# Worked Variants of a Minibinder for an ACT Domain-Containing Protein

The target is an ACT domain-containing protein from Bacillus; the sequence shown may be one domain of it.

Target sequence: MSEIFKTNIFCSSPINQIKVKKKEIDTMFPMPIFDQIVKEKIKVDFVHISVEEVLFSVENEKLAKAITIIEQLDYIPEINPGCIKVTIEGEAEFSGVPGIVAQVSSALWKQGVQILQAADSYKTIWVLIKEEDRKVAVDALWEAFNELNRFCREINKDKLSAVPC

Starting binder, a 72-residue minibinder and the first baseline: EEEELKKKLKALFKILELLKKKGGPYKLTLSLDMESGDISLIFEEGVTKEEEEKYYKIFDEALRESLELEEQ

Predicted complex (target, then binder):
């Protein structure tokens, strides 16, 4: 009996979300920040970049140094400490499942878990949450995927036509 | 490695620049997962499905152009 959704859920070690907003006239944003981050050998993850702001996460040991860099460049960082990145990795592309990201978001929201950052790609969904929500979030995600597997089995009774992976 | 981060950020900025030229004033967020190297699009609330498709077409074009620059 194969699952239509075969997934794994991974949690990172503790990390801290940093948000930096662009200044009014700031043609180099955000490269000076990352140039210094690289020089100081600060590992970053979960990098979100838009025209107006960047988000990225750093480990506890590097947080103070990252803040110093940002403030020395005359930015005001917004910090959300005590986070984890939860990675949901499937065997097949998630794009073939209607509303998968919405269902993940709904499952977490129903349990009172605030999603601080989210992204998705071909086989993977990432969410950033508070570390204190780890167990509730992981349990909610597994329950959501168990329900999705049951739903997909019911509408794909003729599984022989389904994409194998 | 630090050079991989810089390469990926440069590609992201190129993609953002192209999206701005083709996509108008809509705010988009590009996400980079450092572990996998995956880049994805994040749309603001209120973006229609038609607009998402337009932006994905622009994104595909920008990504292809960015990869060609990287090969040089």

The structures and the effects described here are all computed by a structural model; they are likely, but none has been verified by measurement.

1. Leu12 sits in the binder's first helix, where its side chain rests against the target's Ile49, a strand residue. The mutation is methionine in place of Leu12. In the computational model, does it tighten or loosen the complex with the target?

Result: Neither; the modelled complex is about as strong as before, and the baseline stays as it was. Met12 still covers Ile49. Elsewhere, the binder's Met34 loses its contacts with the target's Asp45, and Asp38 loses its packing on Trp126, at no predicted cost. The likely reason is that methionine is also nonpolar and similar in size, so the greasy contact survives.

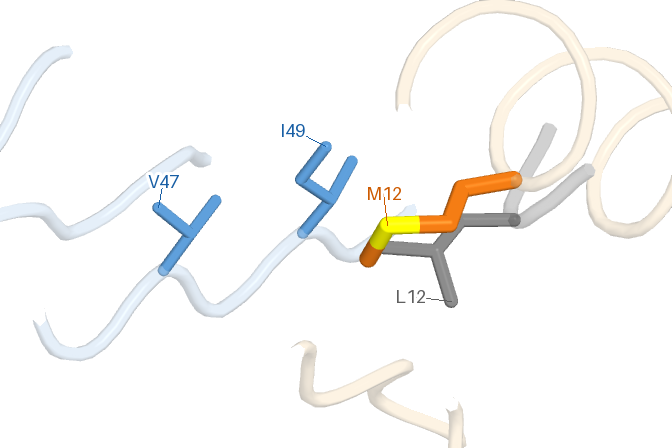
Methionine in place of the binder's Leu12, near the target's Val47 and Ile49; the old side chain is gray, the new one orange and the target's residues blue. The close-ups each come from a single predicted structure, whose polar contacts are dashed; only those that persist from model to model count as bonds in the text.

2. Phe13, next along the same helix, lies against the target's Pro30, Met31 and Ile49. The mutation is tryptophan in place of Phe13. Does it make the binder–target association less stable?

Result: No, predicted stability is about the same, and the baseline is kept. Trp13 holds on to Pro30 and Ile49, adds Phe29, and its side chain hydrogen-bonds to the backbone of Phe29. Met31 is now covered by the binder's Leu9 instead. One large aromatic ring system replaces another, which probably explains why the pocket accepts the change; the added hydrogen bond brings no visible gain.

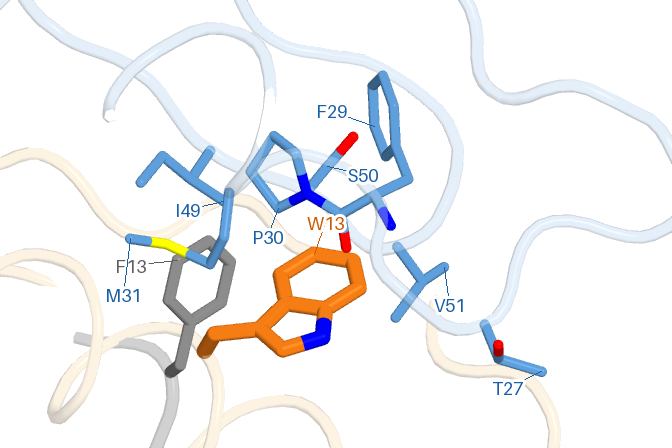
Tryptophan in place of the binder's Phe13, with the target's Phe29, Pro30, Met31 and Ile49 among the residues drawn.

3. Leu30 lies in the binder's first strand, which pairs with a strand of the target: its backbone hydrogen-bonds with the backbone of Ile49. The mutation is tyrosine in place of Leu30. Is it worth making for binding?

Result: Probably not; binding is predicted to fall by a large margin, and the baseline stays. The model no longer settles on a reliable placement of the binder, so there are no new contacts to interpret. A plausible inference is that a bulkier side chain with a polar hydroxyl is poorly accommodated here.

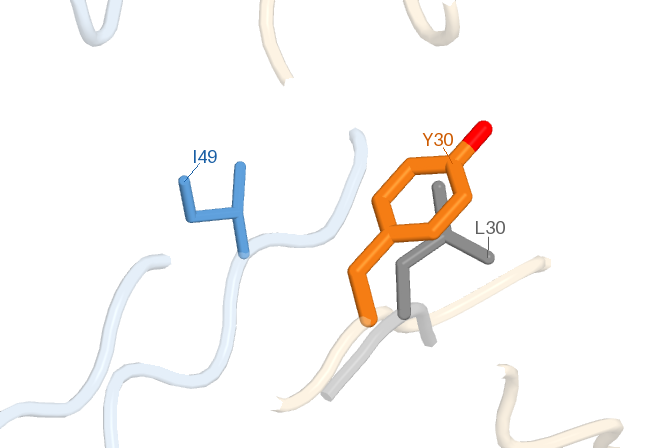
Tyrosine in place of the binder's Leu30, near the target's Ile49.

4. Glu2 sits in the loop at the start of the binder and forms a salt bridge with the target's Lys41. The mutation is arginine in place of Glu2. Does the modelled complex become tighter or looser?

Result: It is predicted to become looser, and the baseline is unchanged. Again the model gives no trustworthy placement, so Arg2's contacts cannot be read. Charge offers a likely reason: a negative partner for Lys41 is exchanged for a positive side chain that would repel it.

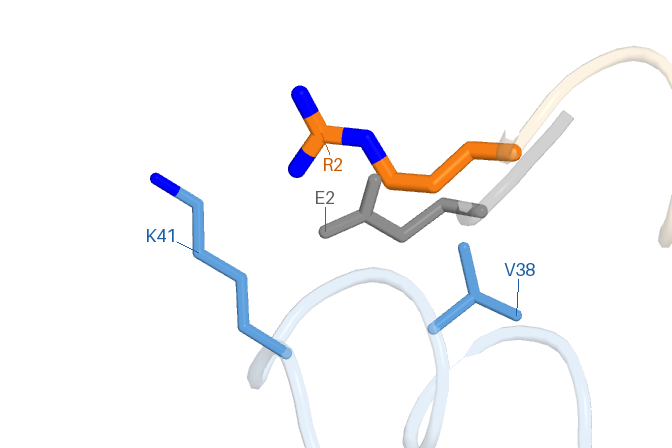
Arginine in place of the binder's Glu2, near the target's Val38 and Lys41.

5. Lys27 is in the loop before the first strand and has no steady contact with the target. The mutation is histidine in place of Lys27. Is the association less stable as a result?

Result: No, the predicted stability is about the same, and the baseline carries on unaltered. His27 has no steady contact with the target either. With nothing touched before or after, little effect is to be expected.

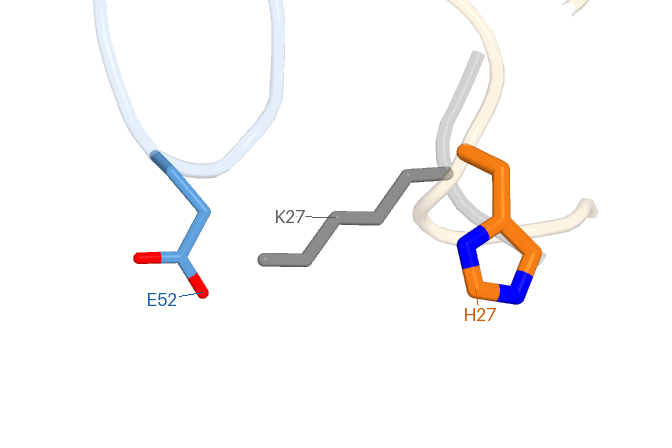
Histidine in place of the binder's Lys27, near the target's Glu52.

6. Two mutations come together: valine in place of Lys6 and glutamate in place of Asp33. Lys6, in the first helix, lies along the target's Val38. Asp33, at the end of the first strand, forms a salt bridge with Lys85 and both hydrogen-bonds to and packs against Trp126, although the like charge of Asp45 is close by. Is the pair worth making?

Result: Not for binding; no real change is predicted, and neither mutation is carried forward. Val6 still covers Val38. Glu33 keeps the salt bridge with Lys85 and the packing against Trp126, but loses the hydrogen bond, and Asp45 remains close. The preserved negative charge at position 33 probably matters most there, though the pair cannot show whether two small effects cancel.

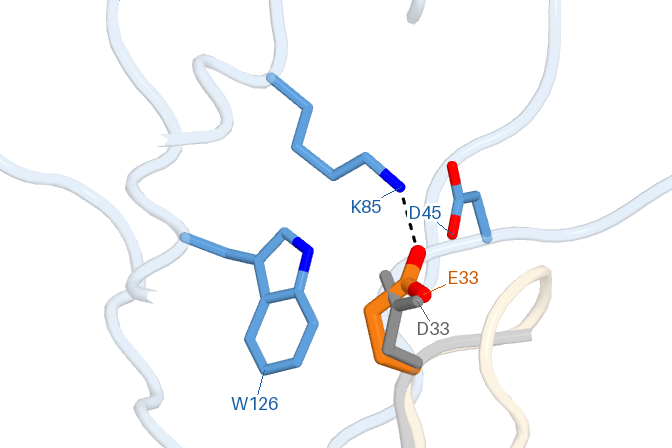
Glutamate in place of the binder's Asp33, near the target's Asp45, Lys85 and Trp126.

7. Asp38, in the binder's second strand, lies against the target's Ser121 and Trp126. The mutation is glutamine in place of Asp38. Does it tighten or loosen the complex in the model?

Result: Neither; the computed strength is about the same, and the baseline stands. Gln38 hydrogen-bonds to Ser121 but no longer packs against Trp126. Perhaps one contact makes up for the other: glutamine is polar like aspartate, but uncharged, and still suits a serine neighbour.

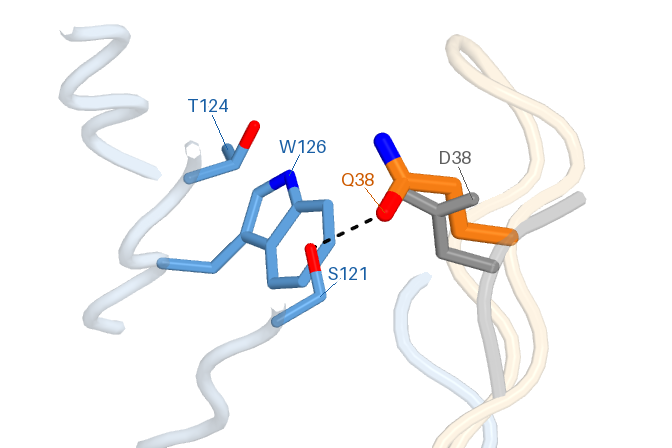
Glutamine in place of the binder's Asp38, near the target's Ser121, Thr124 and Trp126.

8. Leu16, toward the end of the first helix, reaches only the target's Ile49. The mutation is phenylalanine in place of Leu16. Does it make the association less stable?

Result: No, the association is predicted to become more stable, and this variant becomes the new baseline. Phe16 covers Ser50 and Val51 as well as Ile49. Nearby, Leu12 now touches Val47 and Met34 touches Val44. The larger nonpolar ring likely helps by covering more of the target's surface.

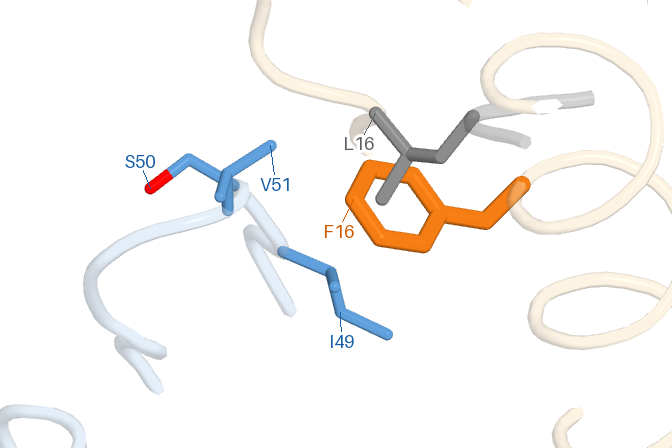
Phenylalanine in place of the binder's Leu16, near the target's Ile49, Ser50 and Val51.

9. With Phe16 in place, two loop mutations are made together: isoleucine in place of Tyr26 and tyrosine in place of Glu35. Tyr26 makes only slight contact with the target's Val51, and Glu35 only slight contact with Asp45. Are they worth making?

Result: Not for binding; about the same strength is predicted, and neither is kept. Ile26 packs more firmly against Val51, a nonpolar match, while Tyr35 still just grazes Asp45. The extra contact at position 26 yields no net gain in this pair, and the contacts do not say why.

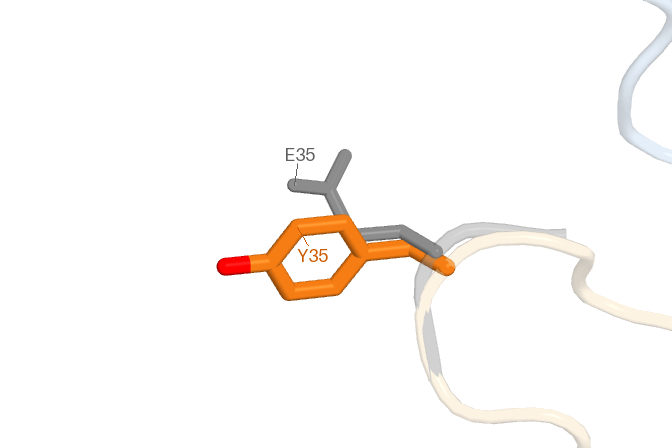
Tyrosine in place of the binder's Glu35, with no target residue close enough to be drawn.

10. Phe16 now covers the target's Ile49, Ser50 and Val51. The mutation is alanine in place of Phe16. Does the modelled complex tighten or loosen?

Result: It loosens, according to the model, and the baseline keeps Phe16. Ala16 has no steady contact with the target. Its side chain is probably just too small to fill the space the ring occupied.

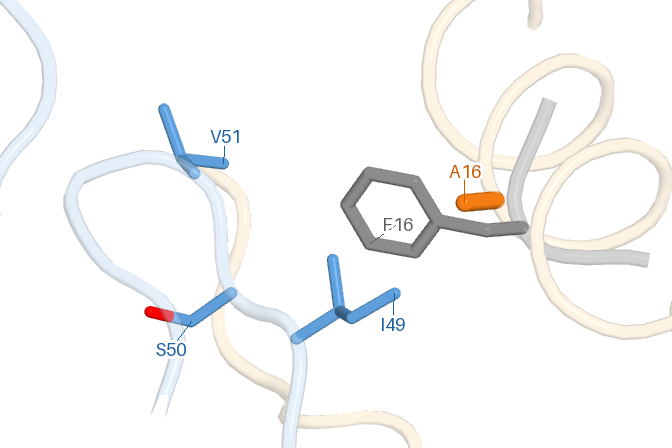
Alanine in place of the binder's Phe16, near the target's Ile49, Ser50 and Val51.

11. Leu32, in the first strand, pairs backbone to backbone with the target's Val47. The mutation is tyrosine in place of Leu32. Is the association less stable with it?

Result: Yes, it is predicted to be less stable, and the baseline is unchanged. The backbone pairing with Val47 survives, so the listed contacts do not explain the loss. The bulk or the polar hydroxyl of tyrosine may be at fault, but that is only a guess.

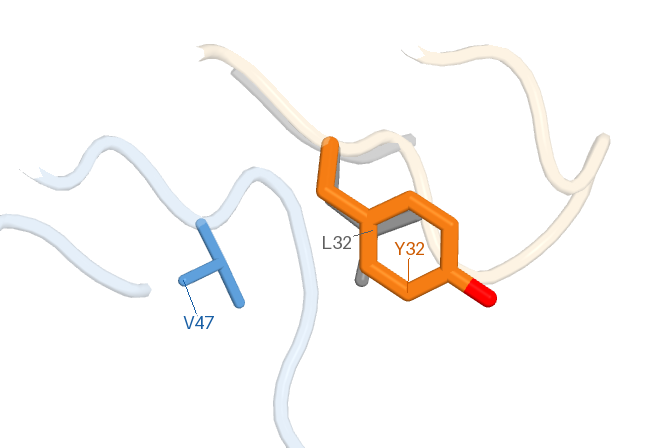
Tyrosine in place of the binder's Leu32, near the target's Val47.

12. Tyrosine in place of Leu30 is tried again, this time on the baseline that carries Phe16. Leu30 still pairs through its backbone with the target's Ile49. Is the mutation worth making now?

Result: Probably not; a large fall in binding is predicted once more, and Leu30 stays. As before, the model finds no dependable placement for the complex. Phe16 does not rescue the change, which fits the idea that tyrosine's size or polarity is unwelcome at this position.

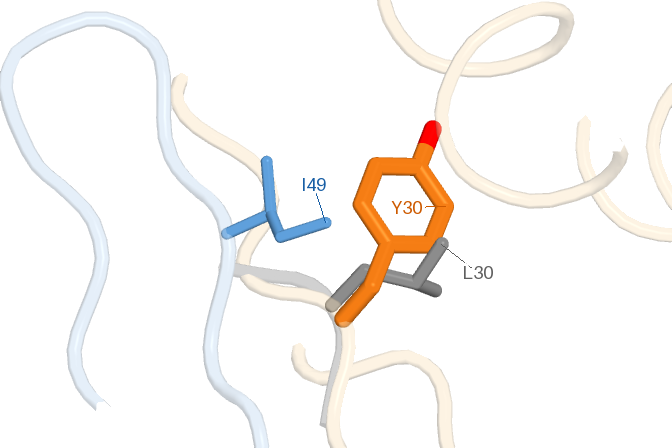
Tyrosine in place of the binder's Leu30, near the target's Ile49, in the second test of this mutation.

13. Two mutations come together: methionine in place of Glu2 and methionine in place of Lys8. In the current baseline Glu2 lies against the target's Lys41, while Lys8, in the first helix, has no steady contact with the target. Do they tighten or loosen the complex?

Result: The complex is predicted to tighten, and both mutations join the baseline. Met2 covers Lys41, Ile42 and Lys43; Met8 still touches nothing steadily. Elsewhere, Leu5 gains Val44, Leu32 gains Val47, and Glu35 forms a salt bridge with Lys85, while Met34 loses Val44 and Ser40 its hydrogen bond to the backbone of Asp120. Met2's wider nonpolar contact is a likely contributor, but the two mutations are not separated.

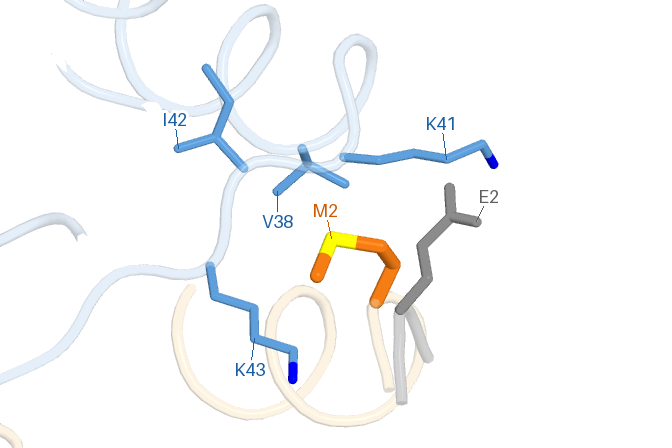
Methionine in place of the binder's Glu2, near the target's Val38, Lys41, Ile42 and Lys43.

14. Two mutations come together: arginine in place of Phe16 and methionine in place of Leu32. Phe16 covers the target's Ile49, Ser50 and Val51. Leu32 pairs through its backbone with Phe46 and Val47 and packs against Val47. Do they make the association less stable?

Result: Yes, less stable by prediction, and the baseline keeps Phe16 and Leu32. Arg16 hydrogen-bonds through its side chain to the backbone of Phe29 and still touches Ile49, but loses Ser50 and Val51. Met32 keeps only the backbone pairing with Val47. Swapping a nonpolar ring for a charged side chain is a plausible cause, though the pair does not show which mutation does the harm.

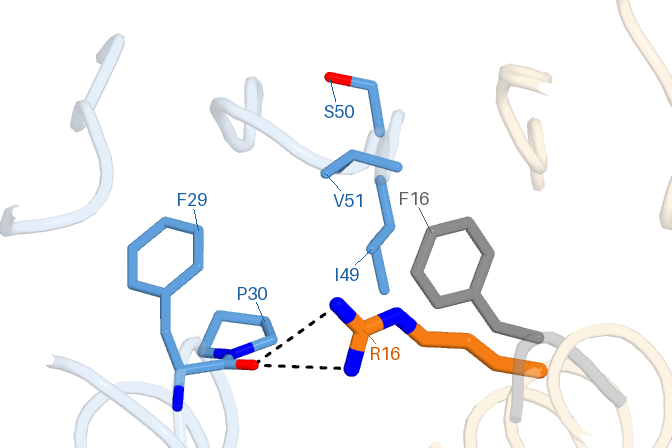
Arginine in place of the binder's Phe16, near the target's Phe29, Pro30, Ile49, Ser50 and Val51.

15. Ser31, in the first strand, hydrogen-bonds to the target's His48 and packs against it. The mutation is alanine in place of Ser31. Is it worth making?

Result: Probably not; weaker binding is predicted, and Ser31 stays. Ala31 still rests on His48 but the hydrogen bond is gone. Leu32 also loses its pairing with Phe46 and its packing on Val47, and Asp38 its hydrogen bond to Ser121. The missing hydroxyl is the likely starting point, since alanine has no polar group to offer His48.

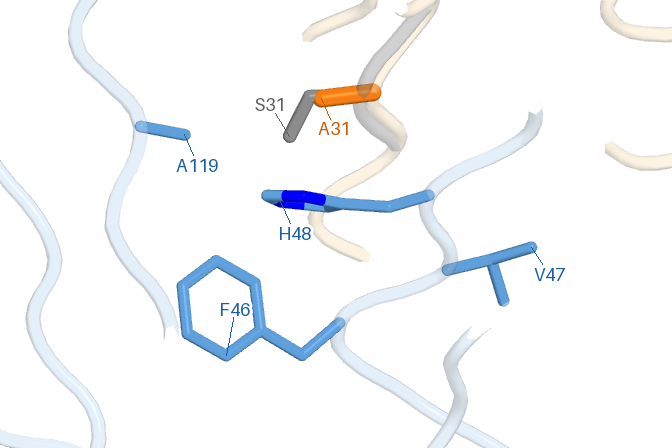
Alanine in place of the binder's Ser31, near the target's Phe46, Val47, His48 and Ala119.

16. Ser36, in the loop between the binder's two strands, makes only marginal contact with the target's Trp126. The mutation is tyrosine in place of Ser36. Does the modelled complex become tighter or looser?

Result: Tighter, by prediction, and Tyr36 enters the baseline. It packs against Thr87, Glu89 and Trp126 and hydrogen-bonds to Glu89. Tyrosine probably suits this spot because it brings both an aromatic ring and a polar hydroxyl.

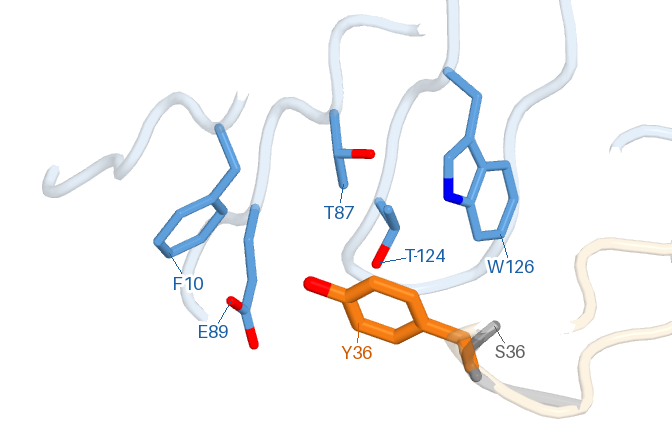
Tyrosine in place of the binder's Ser36, with the target's Thr87, Glu89 and Trp126 among the residues drawn.

17. Ser31 still hydrogen-bonds to the target's His48 and packs against it. The mutation is leucine in place of Ser31. Does it make the association less stable?

Result: Yes, much less stable by prediction, and Ser31 is retained. The whole binder shifts on the target: Leu31 now lies against Phe46 and Trp126, Leu28 pairs through its backbone with Ile49, and Leu30 pairs with Val47. Phe13 loses Phe34 and Ile49. A bulky nonpolar side chain probably cannot replace a small polar one beside His48 without disturbing the strand.

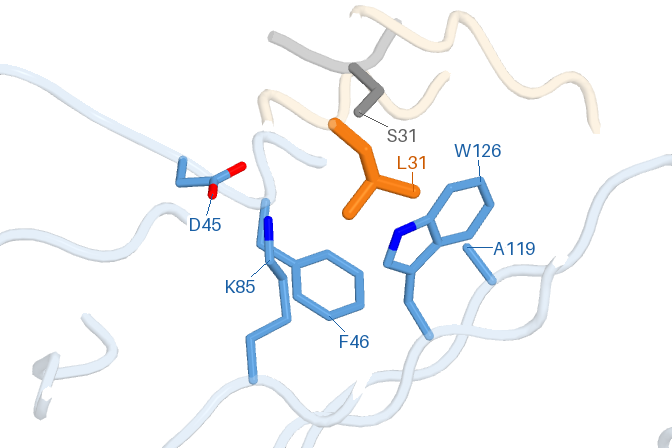
Leucine in place of the binder's Ser31, with the old binder laid onto the new pose, near the target's Asp45, Phe46, Lys85, Ala119 and Trp126.

The best design overall is therefore the baseline reached with Tyr36, which also carries Met2, Met8 and Phe16. It is predicted to bind far better than the starting design, and its modelled interface is confident.

Final binder sequence: EMEELKKMLKALFKIFELLKKKGGPYKLTLSLDMEYGDISLIFEEGVTKEEEEKYYKIFDEALRESLELEEQ

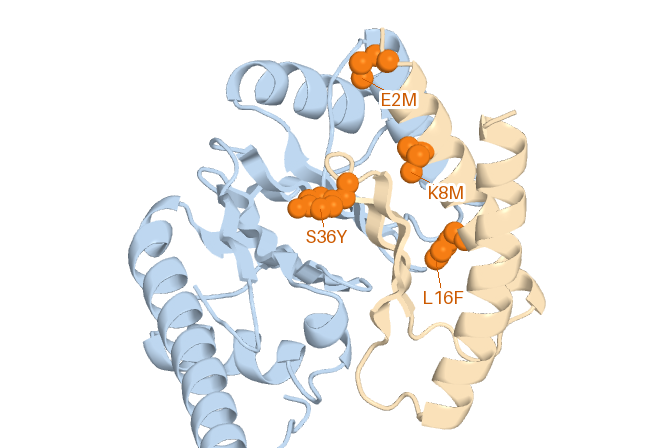
The whole final complex, with the target pale blue, the binder pale orange and the side chains that differ from the start shown as orange spheres.

What does this target want from a binder? The predictions favor a nonpolar helix face, with Leu5, Leu9, Leu12, Phe13 and Phe16 set against the target's Val38, Phe34, Ile49 and their neighbours. Position 16 gives the clearest lesson: a large nonpolar ring is favored over leucine, and alanine is too small. Arginine also fares worse there, but only in company with a change at position 32. Positions 12 and 13 tolerate a similar nonpolar or aromatic replacement.

In the first strand, the predictions favor leucine at positions 30 and 32 and disfavor tyrosine at both, most strongly at 30. Position 31 wants a small polar side chain: serine can hydrogen-bond to His48, alanine cannot, and leucine disrupts the fit badly. At position 33 a negative charge facing Lys85 looks sensible, since glutamate is tolerated in place of aspartate, though only alongside another mutation.

At the edges, the predictions favor tyrosine at position 36, beside Thr87, Glu89 and Trp126. At position 2, near Lys41, a positive charge is best avoided; methionine looks promising, but its benefit is not separated from that of Met8. Position 27, which touches nothing steadily, offers little to gain from the one change tried.